# Design review: a helical minibinder for a PAC domain-containing protein

The target is a PAC domain-containing protein from a Herpetosiphonaceae bacterium.

Target sequence: MTTRGENAATPIVKGGWLYTDAASVQLDTPAWIAWLKGHTTFYLEAPEGTFTARQEKRWDGQFWYAYRRHQGKLHKAYLGKAEDITKERLLSVASKLTAKAGA

The starting design is a 91-residue minibinder: DDVEDMSDKELEREIMKDMRKFKPYFKAAYKKNGGKNGSLKGMGSILMDVVDLMEDDDDKMEFIDSMDPYSKSKRIKRVFMKAYNKVVKEQ

Backbone model:
């Protein structure tokens, strides 16, 4: 909790790295999985496409979803549990959302 | 009107109805967890096993959304477990 201050910018994933205000975290490492388990959102930038990722609690589990807005429509795709979210998975989902939005 | 207004018996029937749409996955999760004594896992762990058994992402999202109304309270979770143990033993 802060008594005052600026909210941190939404973390950005690009080029195989997560960039936060405090640090850079390499994807596909234990630190990346640990980060995912402790945070709720990031933004993905990739040539395959972009999306906002959100962690949503369902029952006693936590699932990540990818959201992309295009021409007023919100497109949603499943990302998975933190342990399943590899760089390759993120790029695959970005491609899927780009295809849904652009087809 | 909502799941909070249902008796436990009515709720169990509604949960079983929804589970039966995904019965092969629930049976596979049951077998993975040892089968004979039912699952000692909680609802969340069982549902995660079902999701892990599915291949199609859109099917996973449909499943998760279908089960979400049953995630809201300890009472509903207990009734879920009773329904689960019945459905996985059908046939």
């Amino acid at each position: 909790m802060t008594t005052r201050g600026e909210n941190a910018a939404t973390p950005i994933v690009k080029g195989g790295w997560l960039y936060t205000d405090a640090a850079s975290v390499q994807l596909d490492t234990p630190a990346w999985i640990a980060w995912l388990k402790g945070h709720t959102t990031f933004y993905l930038e990739a040539p395959e496409g972009t999306f906002t990722a959100r962690q949503e609690k369902r029952w006693d589990g936590q699932f990540w979803y990818a959201y992309r807005r295009h021409q007023g429509k919100l497109h949603k795709a499943y990302l998975g549990k933190a342990e399943d979210i590899t760089k390759e998975r993120l790029l695959s989902v970005a491609s899927k959302l780009t295809a849904k939005a652009g087809a | 009107d909502d799941v909070e207004d249902m008796s436990d018996k009515e709720l169990e029937r509604e949960i079983m109805k929804d589970m039966r749409k995904f019965k092969p996955y629930f049976k596979a999760a049951y077998k993975k967890n040892g089968g004979k004594n039912g699952s000692l896992k909680g609802m969340g762990s069982i549902l995660m096993d079902v999701v892990d058994l599915m291949e199609d992402d859109d099917d996973k999202m449909e499943f998760i959304d279908s089960m979400d109304p049953y995630s809201k309270s300890k009472r509903i979770k207990r009734v879920f477990m009773k329904a689960y143990n019945k459905v996985v033993k059908e046939q």

The site comprises target strand residues Arg58, Phe63, Tyr65, Lys76, Ala77 and Tyr78, loop residues Trp59, Asp60 and Lys81, and helix residues Arg89, Lys96 and Lys100. The binder meets it mainly through helices 2 and 3. All structures and binding effects here are computer predictions, not laboratory measurements.

Each variant is made from, and compared with, the best design so far, called the template. Changes are always to the binder.

## 1. Positions 44, 51 and 60

Under glycine 44 to isoleucine, valine 51 to tyrosine and lysine 60 to tyrosine, predicted affinity drops sharply. In the template, Gly44 and Val51 of helix 2 only graze the target, while Lys60 of helix 3 rests on target Tyr78. The variant has no reliable pose. Three bulkier side chains may crowd the interface.

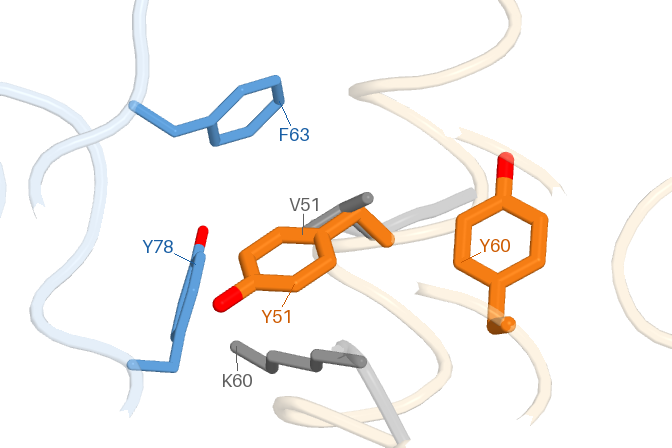
Valine 51 to tyrosine and lysine 60 to tyrosine are overlaid on the template pose by target Phe63 and Tyr78, with old side chains gray, new ones orange and target residues blue. Here and below, any dashes link polar atoms that lie close in one sampled model; the text counts only contacts that most of the models share.

## 2. Positions 51, 64 and 68

Valine 51 to leucine, isoleucine 64 to asparagine and aspartate 68 to leucine probably make a much worse binder. No dependable complex emerges. Ile64, on helix 3, normally nestles among target Arg58, Trp59, Phe63 and Tyr78, largely aromatic surroundings that may suit a polar amide poorly. Leucine also cannot keep Asp68's salt bridge to Arg58.

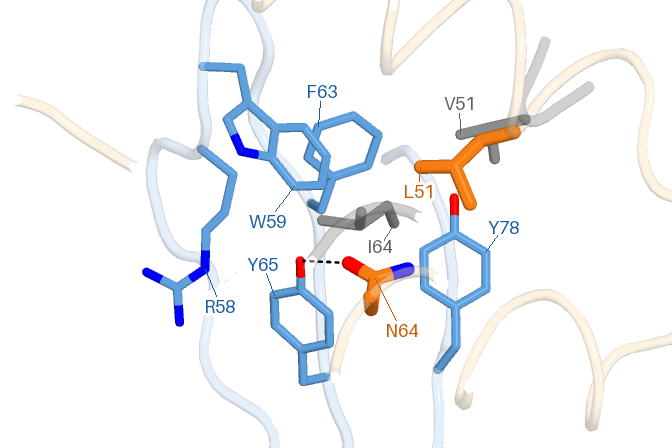
Isoleucine 64 to asparagine and valine 51 to leucine appear with target Arg58, Trp59, Phe63 and Tyr78.

## 3. Positions 25, 44 and 48

Changing tyrosine 25 to phenylalanine, glycine 44 to serine and methionine 48 to aspartate seems to help predicted binding. Ser44 packs against target Trp59 and Asp60 and hydrogen-bonds to Asp60. Asp48 trades methionine's packing on target Phe63 and Lys81 for a hydrogen bond to Trp59. Position 25, in helix 1, stays off the interface.

The new polar contacts plausibly outweigh the loss of salt bridges from binder Asp58 to target Lys100 and binder Asp68 to target Arg58, though no change is tested alone. This variant becomes the template.

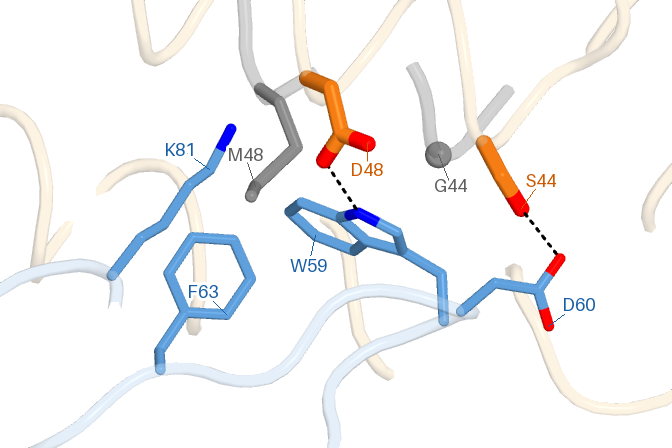
Methionine 48 to aspartate and glycine 44 to serine appear with target Trp59, Asp60, Phe63 and Lys81.

## 4. Positions 47, 51 and 64

With leucine 47 to glutamate, valine 51 to tyrosine and isoleucine 64 to phenylalanine, modelled affinity falls steeply. All three original residues lie against target Trp59. A charge and two large rings may be hard to accommodate there, and the variant cannot be placed with confidence.

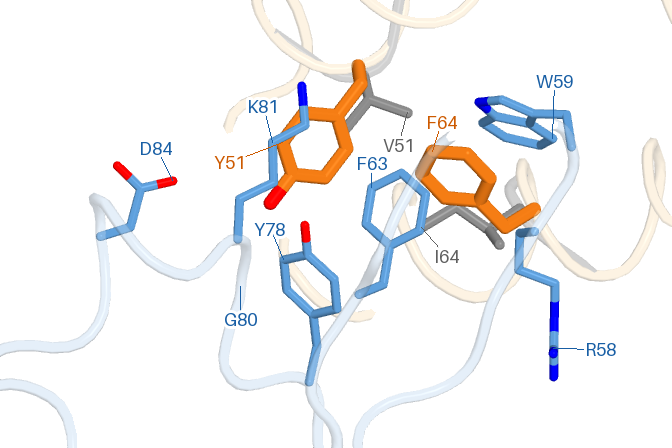
Isoleucine 64 to phenylalanine and valine 51 to tyrosine are overlaid on the template pose by target Trp59, Phe63 and Tyr78.

## 5. Positions 44, 64 and 68

Serine 44 to leucine, isoleucine 64 to valine and aspartate 68 to leucine are expected to give a far weaker binder. The pose becomes uncertain. Leucine lacks the hydroxyl that bonds to target Asp60, valine offers the aromatic cluster less surface, and position 68 loses its negative charge beside target Arg58. Any of these could contribute.

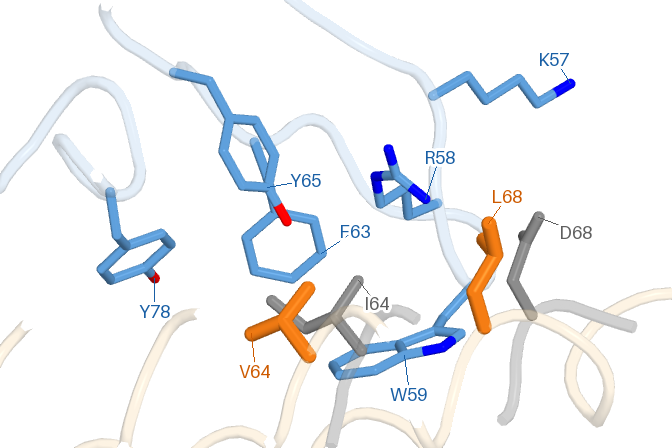
Isoleucine 64 to valine and aspartate 68 to leucine appear with target Arg58, Trp59 and Phe63.

## 6. Positions 60, 64 and 65

Changing lysine 60 to glutamate, isoleucine 64 to valine and aspartate 65 to glutamine seems to hurt predicted binding badly. Again no trustworthy pose results. Binder Asp65 only brushes target Arg58 and Lys76, so the likelier causes are the smaller residue at 64 and the charge reversal against target Tyr78.

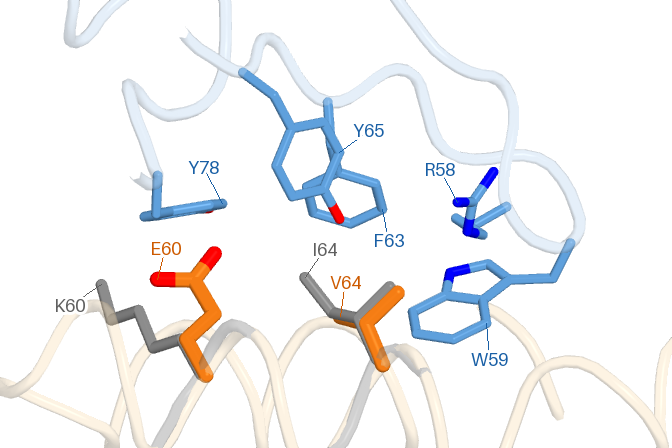
Isoleucine 64 to valine and lysine 60 to glutamate are overlaid on the template pose by target Trp59, Phe63 and Tyr78.

## 7. Positions 44, 47 and 48

Under serine 44 to glutamine, leucine 47 to isoleucine and aspartate 48 to methionine, computed affinity moves downward. Gln44 hydrogen-bonds to the backbone of target Asp60, and Ile47 still covers Trp59. Met48 returns to target Phe63 and Lys81, giving up the Trp59 hydrogen bond.

Binder Met43 and Met67 gain contact with Trp59, and binder Lys77 pairs with Asp60, but Ile64 slips off Trp59. The added contacts apparently do not repay the losses.

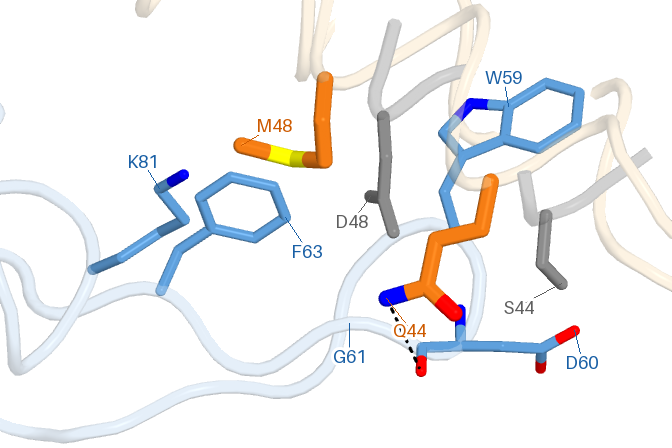
Serine 44 to glutamine and aspartate 48 to methionine appear with target Trp59, Asp60, Phe63 and Lys81.

## 8. Positions 48, 65 and 68

Aspartate 48 to methionine, aspartate 65 to tyrosine and aspartate 68 to glutamine probably make a much poorer binder. No convincing complex forms. The template's Asp48 bonds to target Trp59, while Asp65 and Asp68 lie near target Arg58. Removing three negative charges may be costly against a site rich in lysine and arginine.

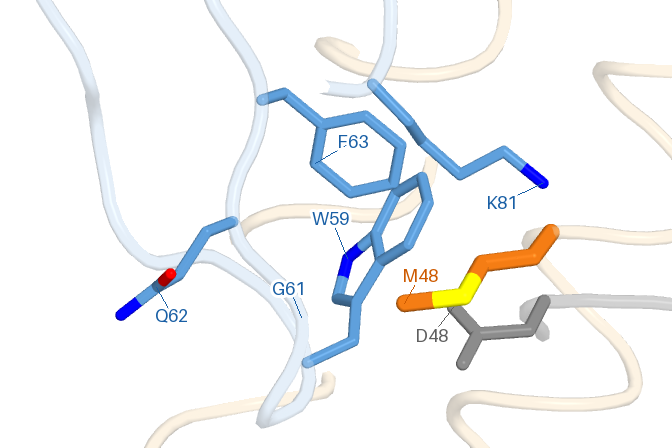
Aspartate 48 to methionine appears with target Trp59, Phe63 and Lys81.

## 9. Positions 44, 47 and 85

Changing serine 44 to glycine, leucine 47 to serine and asparagine 85 to aspartate appears very damaging to predicted binding. The pose is unresolved. Glycine drops the side-chain bond to target Asp60, and serine offers Trp59 little nonpolar cover. These seem likelier causes than position 85, which sits off the interface in helix 4.

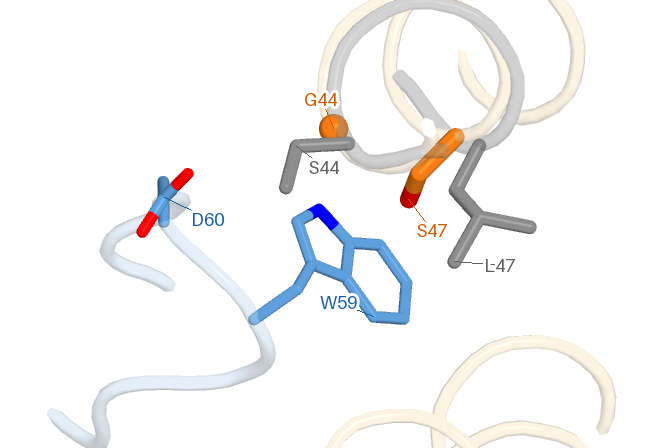
Serine 44 to glycine and leucine 47 to serine are overlaid on the template pose by target Trp59 and Asp60.

## 10. Positions 63, 68 and 71

With phenylalanine 63 to isoleucine, aspartate 68 to histidine and serine 71 to asparagine, predicted affinity declines. Binder position 63 loses its faint touch on target Trp59, and Ser44 stops packing there. Yet His68 still meets target Arg58, Asn71 adds a hydrogen bond to the Trp59 backbone, and binder Asp65 gains a salt bridge to target Lys76. These mixed contacts do not clearly explain the result.

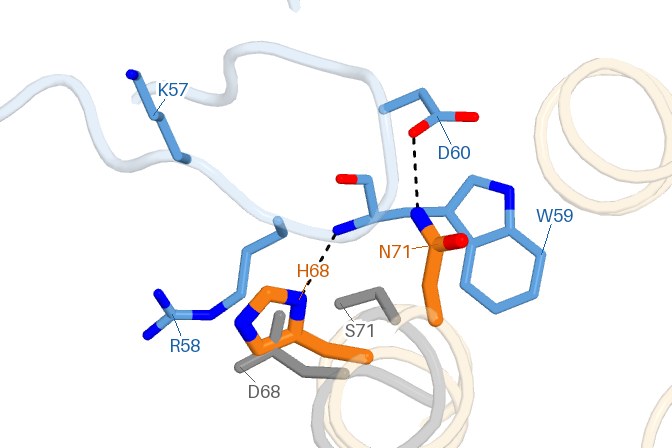
Aspartate 68 to histidine and serine 71 to asparagine appear with target Arg58 and Trp59.

## 11. Positions 47, 57 and 64

Leucine 47 to glutamine, aspartate 57 to valine and isoleucine 64 to methionine are likely to make a far worse binder. No pose is well supported. Asp57, on helix 3, normally touches target Tyr78 and forms a salt bridge with Arg89, which valine cannot do. The other changes may disturb the packing around target Trp59.

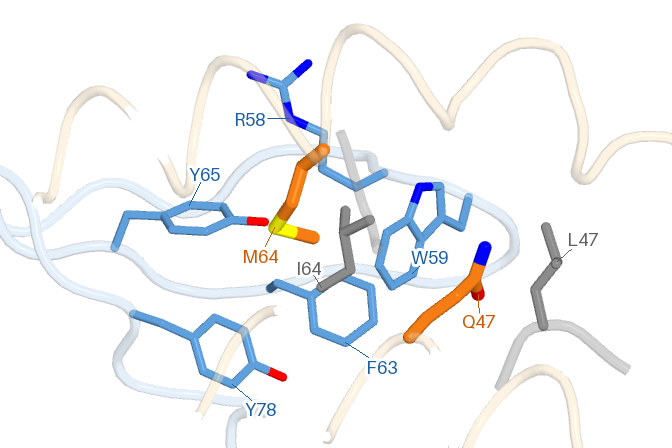
Isoleucine 64 to methionine and leucine 47 to glutamine appear with target Trp59, Phe63 and Tyr78.

## 12. Positions 47, 61 and 64

Changing leucine 47 to phenylalanine, methionine 61 to aspartate and isoleucine 64 to leucine seems to harm modelled binding severely. The variant finds no credible pose. Met61, on helix 3, spreads across target Tyr65, Lys76, Ala77 and Tyr78, a surface that short, charged aspartate probably cannot cover. The other two changes reshape the packing on Trp59.

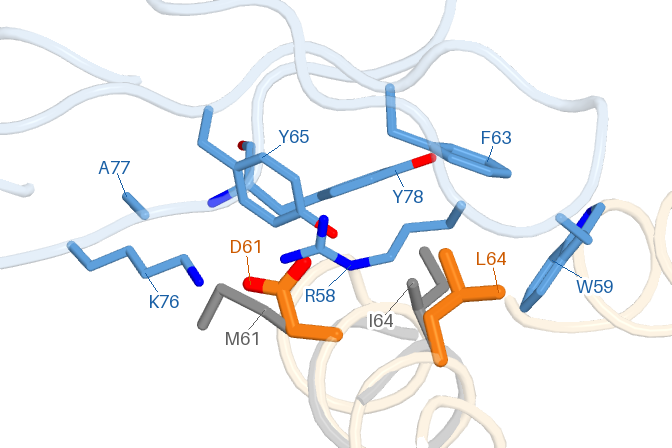
Methionine 61 to aspartate and isoleucine 64 to leucine are overlaid on the template pose by target Trp59, Tyr65, Lys76 and Tyr78.

## 13. Positions 44, 48 and 62

Under serine 44 to glutamine, aspartate 48 to methionine and glutamate 62 to aspartate, expected affinity decreases. Gln44 now only skims the target loop, Met48 again abandons the Trp59 hydrogen bond, and binder Met61 loses target Tyr78. Position 62 makes no lasting contact.

Salt bridges return from binder Asp58 to target Lys100 and binder Lys77 to target Asp60. Together with variant 3, this suggests that these outlying pairs count for less than the hydrogen bonds to the loop.

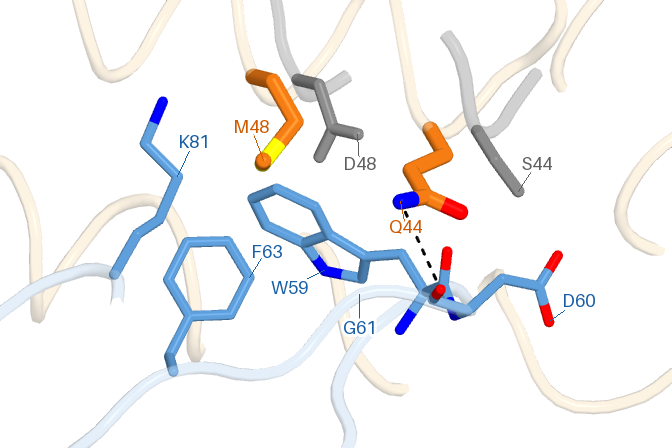
Serine 44 to glutamine and aspartate 48 to methionine appear with target Trp59, Asp60, Phe63 and Lys81.

## 14. Positions 15, 55 and 66

Isoleucine 15 to methionine, glutamate 55 to lysine and serine 66 to isoleucine probably make a much better binder. These positions, in helix 1, a loop and helix 3 respectively, have no sustained target contact before or after. However, binder Asp68 now packs on target Trp59 and hydrogen-bonds to its backbone.

The changes may adjust how the binder's helices sit, but their own contacts do not explain the gain, and none can be credited individually. This variant becomes the template.

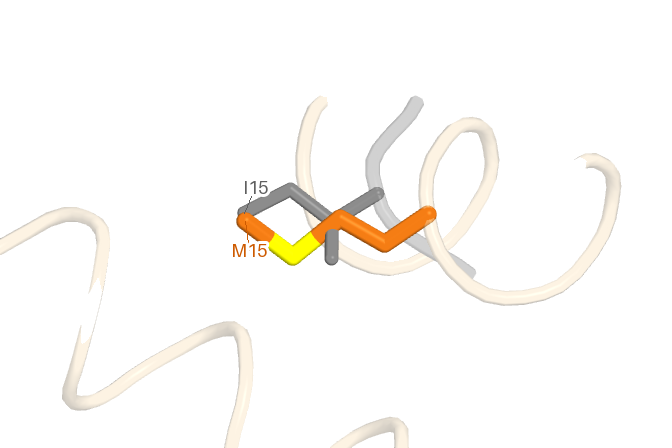
Isoleucine 15 to methionine appears with no target residue close enough to draw.

## 15. Positions 57, 61 and 63

Changing aspartate 57 to phenylalanine, methionine 61 to tyrosine and phenylalanine 63 to tyrosine seems to hurt predicted binding greatly. The binder's placement becomes unreliable. Phenylalanine cannot pair with target Arg89, and a rigid ring at 61 may not follow the strand surface as methionine does. Binder position 63 has only marginal contact with Trp59 to lose.

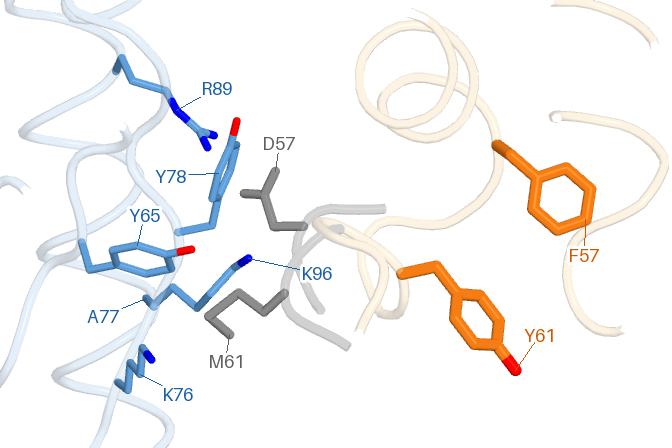
Methionine 61 to tyrosine and aspartate 57 to phenylalanine are overlaid on the template pose by target Tyr65, Tyr78 and Arg89.

## 16. Positions 44, 47 and 48

With serine 44 to glycine, leucine 47 to serine and aspartate 48 to methionine, computed affinity plunges. Gly44 loses the hydrogen bonds to target Asp60. Met48 packs on target Phe63 and Lys81 but forfeits both the Trp59 hydrogen bond and the Lys81 salt bridge that Asp48 makes in this template.

Ser47 still touches Trp59, though binder Asp68 no longer packs there. Binder Met43 and Phe63 move onto Trp59, and binder Asp65 pairs with target Arg58, apparently without replacing the polar grip on the loop.

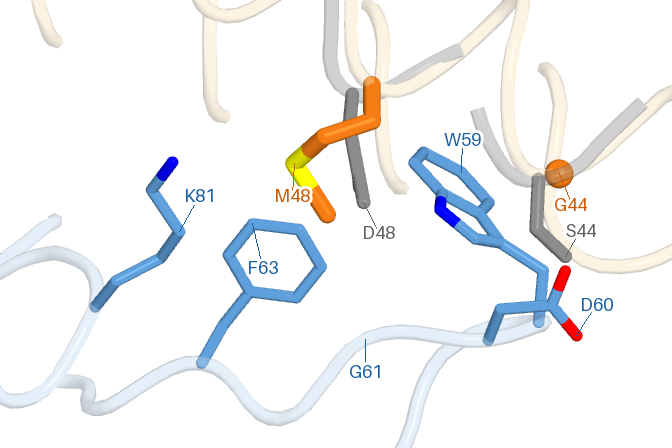
Aspartate 48 to methionine and serine 44 to glycine appear with target Trp59, Asp60, Phe63 and Lys81.

## 17. Positions 61, 64 and 67

Methionine 61 to leucine, isoleucine 64 to methionine and methionine 67 to glutamate probably yield a far weaker binder. No firm pose emerges. Positions 61 and 64 stay hydrophobic, which hints that shape matters on the target's aromatic surface. However, the new charge at 67, where methionine grazes target Trp59, could also be responsible.

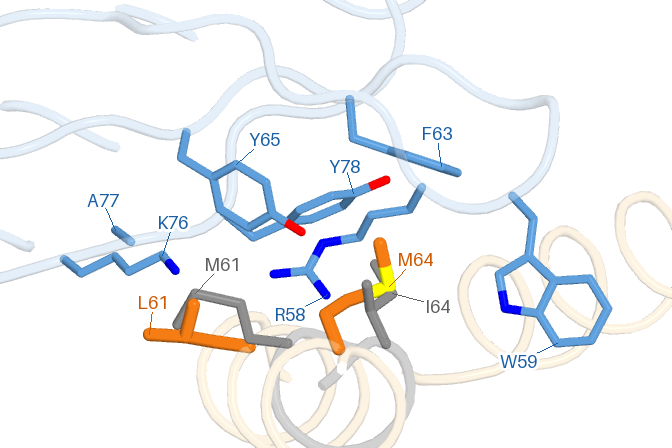
Isoleucine 64 to methionine and methionine 61 to leucine appear with target Trp59, Phe63, Tyr65 and Tyr78.

## 18. Positions 51, 57 and 64

Changing valine 51 to alanine, aspartate 57 to leucine and isoleucine 64 to alanine looks very harmful to predicted binding. The complex is again poorly defined. The alanines probably leave gaps beside target Trp59, and leucine cannot form the salt bridge to target Arg89.

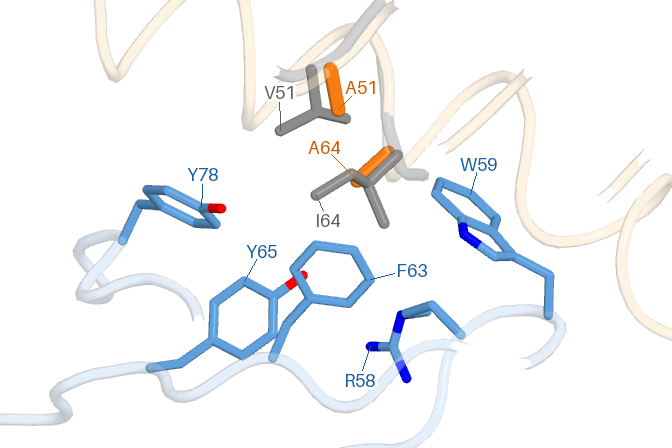
Isoleucine 64 to alanine and valine 51 to alanine are overlaid on the template pose by target Trp59, Phe63 and Tyr78.

## 19. Positions 47, 57 and 68

Under leucine 47 to arginine, aspartate 57 to asparagine and aspartate 68 to leucine, predicted affinity moves downward. The binder adopts a different pose. Arg47 and Asn57 make no stable target contact, and Leu68 only brushes target Lys81 instead of holding Arg58 and Trp59. Losing two acids while adding a positive charge plausibly disfavors the original fit to this basic site.

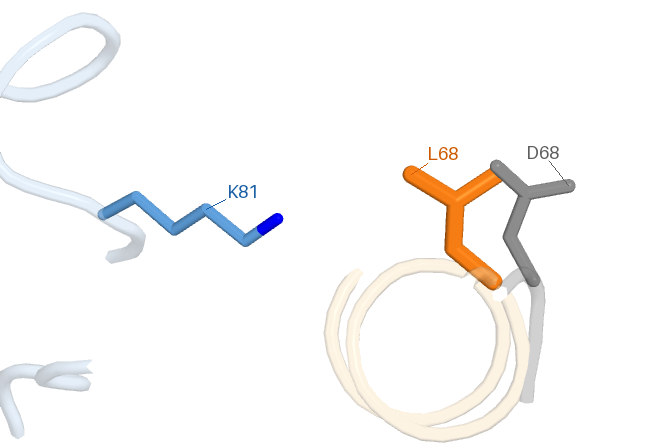
Aspartate 68 to leucine appears near target Lys81, with the template binder overlaid on the new pose.

## The resulting design

The best design is variant 14, predicted to bind far better than the start, with a confidently modelled interface. It carries Phe25, Ser44 and Asp48 from variant 3, plus Met15, Lys55 and Ile66.

Final sequence: DDVEDMSDKELEREMMKDMRKFKPFFKAAYKKNGGKNGSLKGMSSILDDVVDLMKDDDDKMEFIDIMDPYSKSKRIKRVFMKAYNKVVKEQ

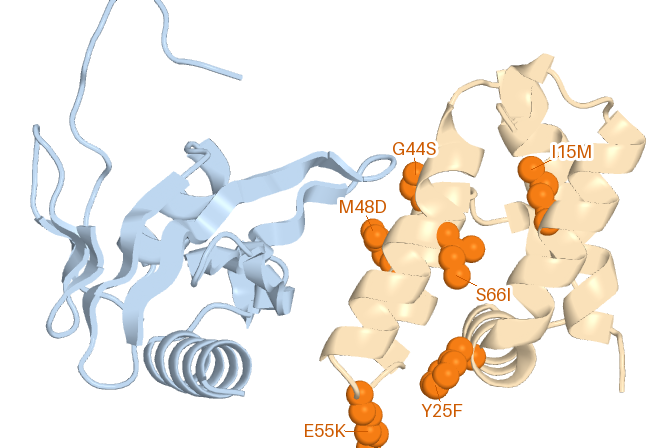
The final complex shows the target in pale blue and the binder in pale orange, with side chains that differ from the start as orange spheres.

## What the target wants

Because changes always come in groups, preferences at single positions are inferences. The predictions favor a binder that encloses target Trp59, with aliphatic Leu47, Val51 and Ile64 supplying packing and small Ser71 alongside. Ile64 also meets target Arg58 and Phe63, and every variant replacing it, whether with a larger, smaller or similar residue, lacks a reliable pose.

Around that core, the predictions favor short polar side chains: Ser44 bonding to target Asp60, Asp48 to Trp59 and Lys81, and Asp68 to the Trp59 backbone. Farther along the site, they favor flexible Met61 across the strand surface, long-chained Lys60 against target Tyr78, and acidic Asp57 opposite Arg89.

They disfavor stripping these acids, restoring methionine at 48, and putting rings or charges at 47, 51, 61 or 64. Extra outlying salt bridges do not appear to compensate for a loosened hold on the loop. With the interface residues preserved, positions that never touch the target are worth exploring, since the one large predicted gain comes from such changes.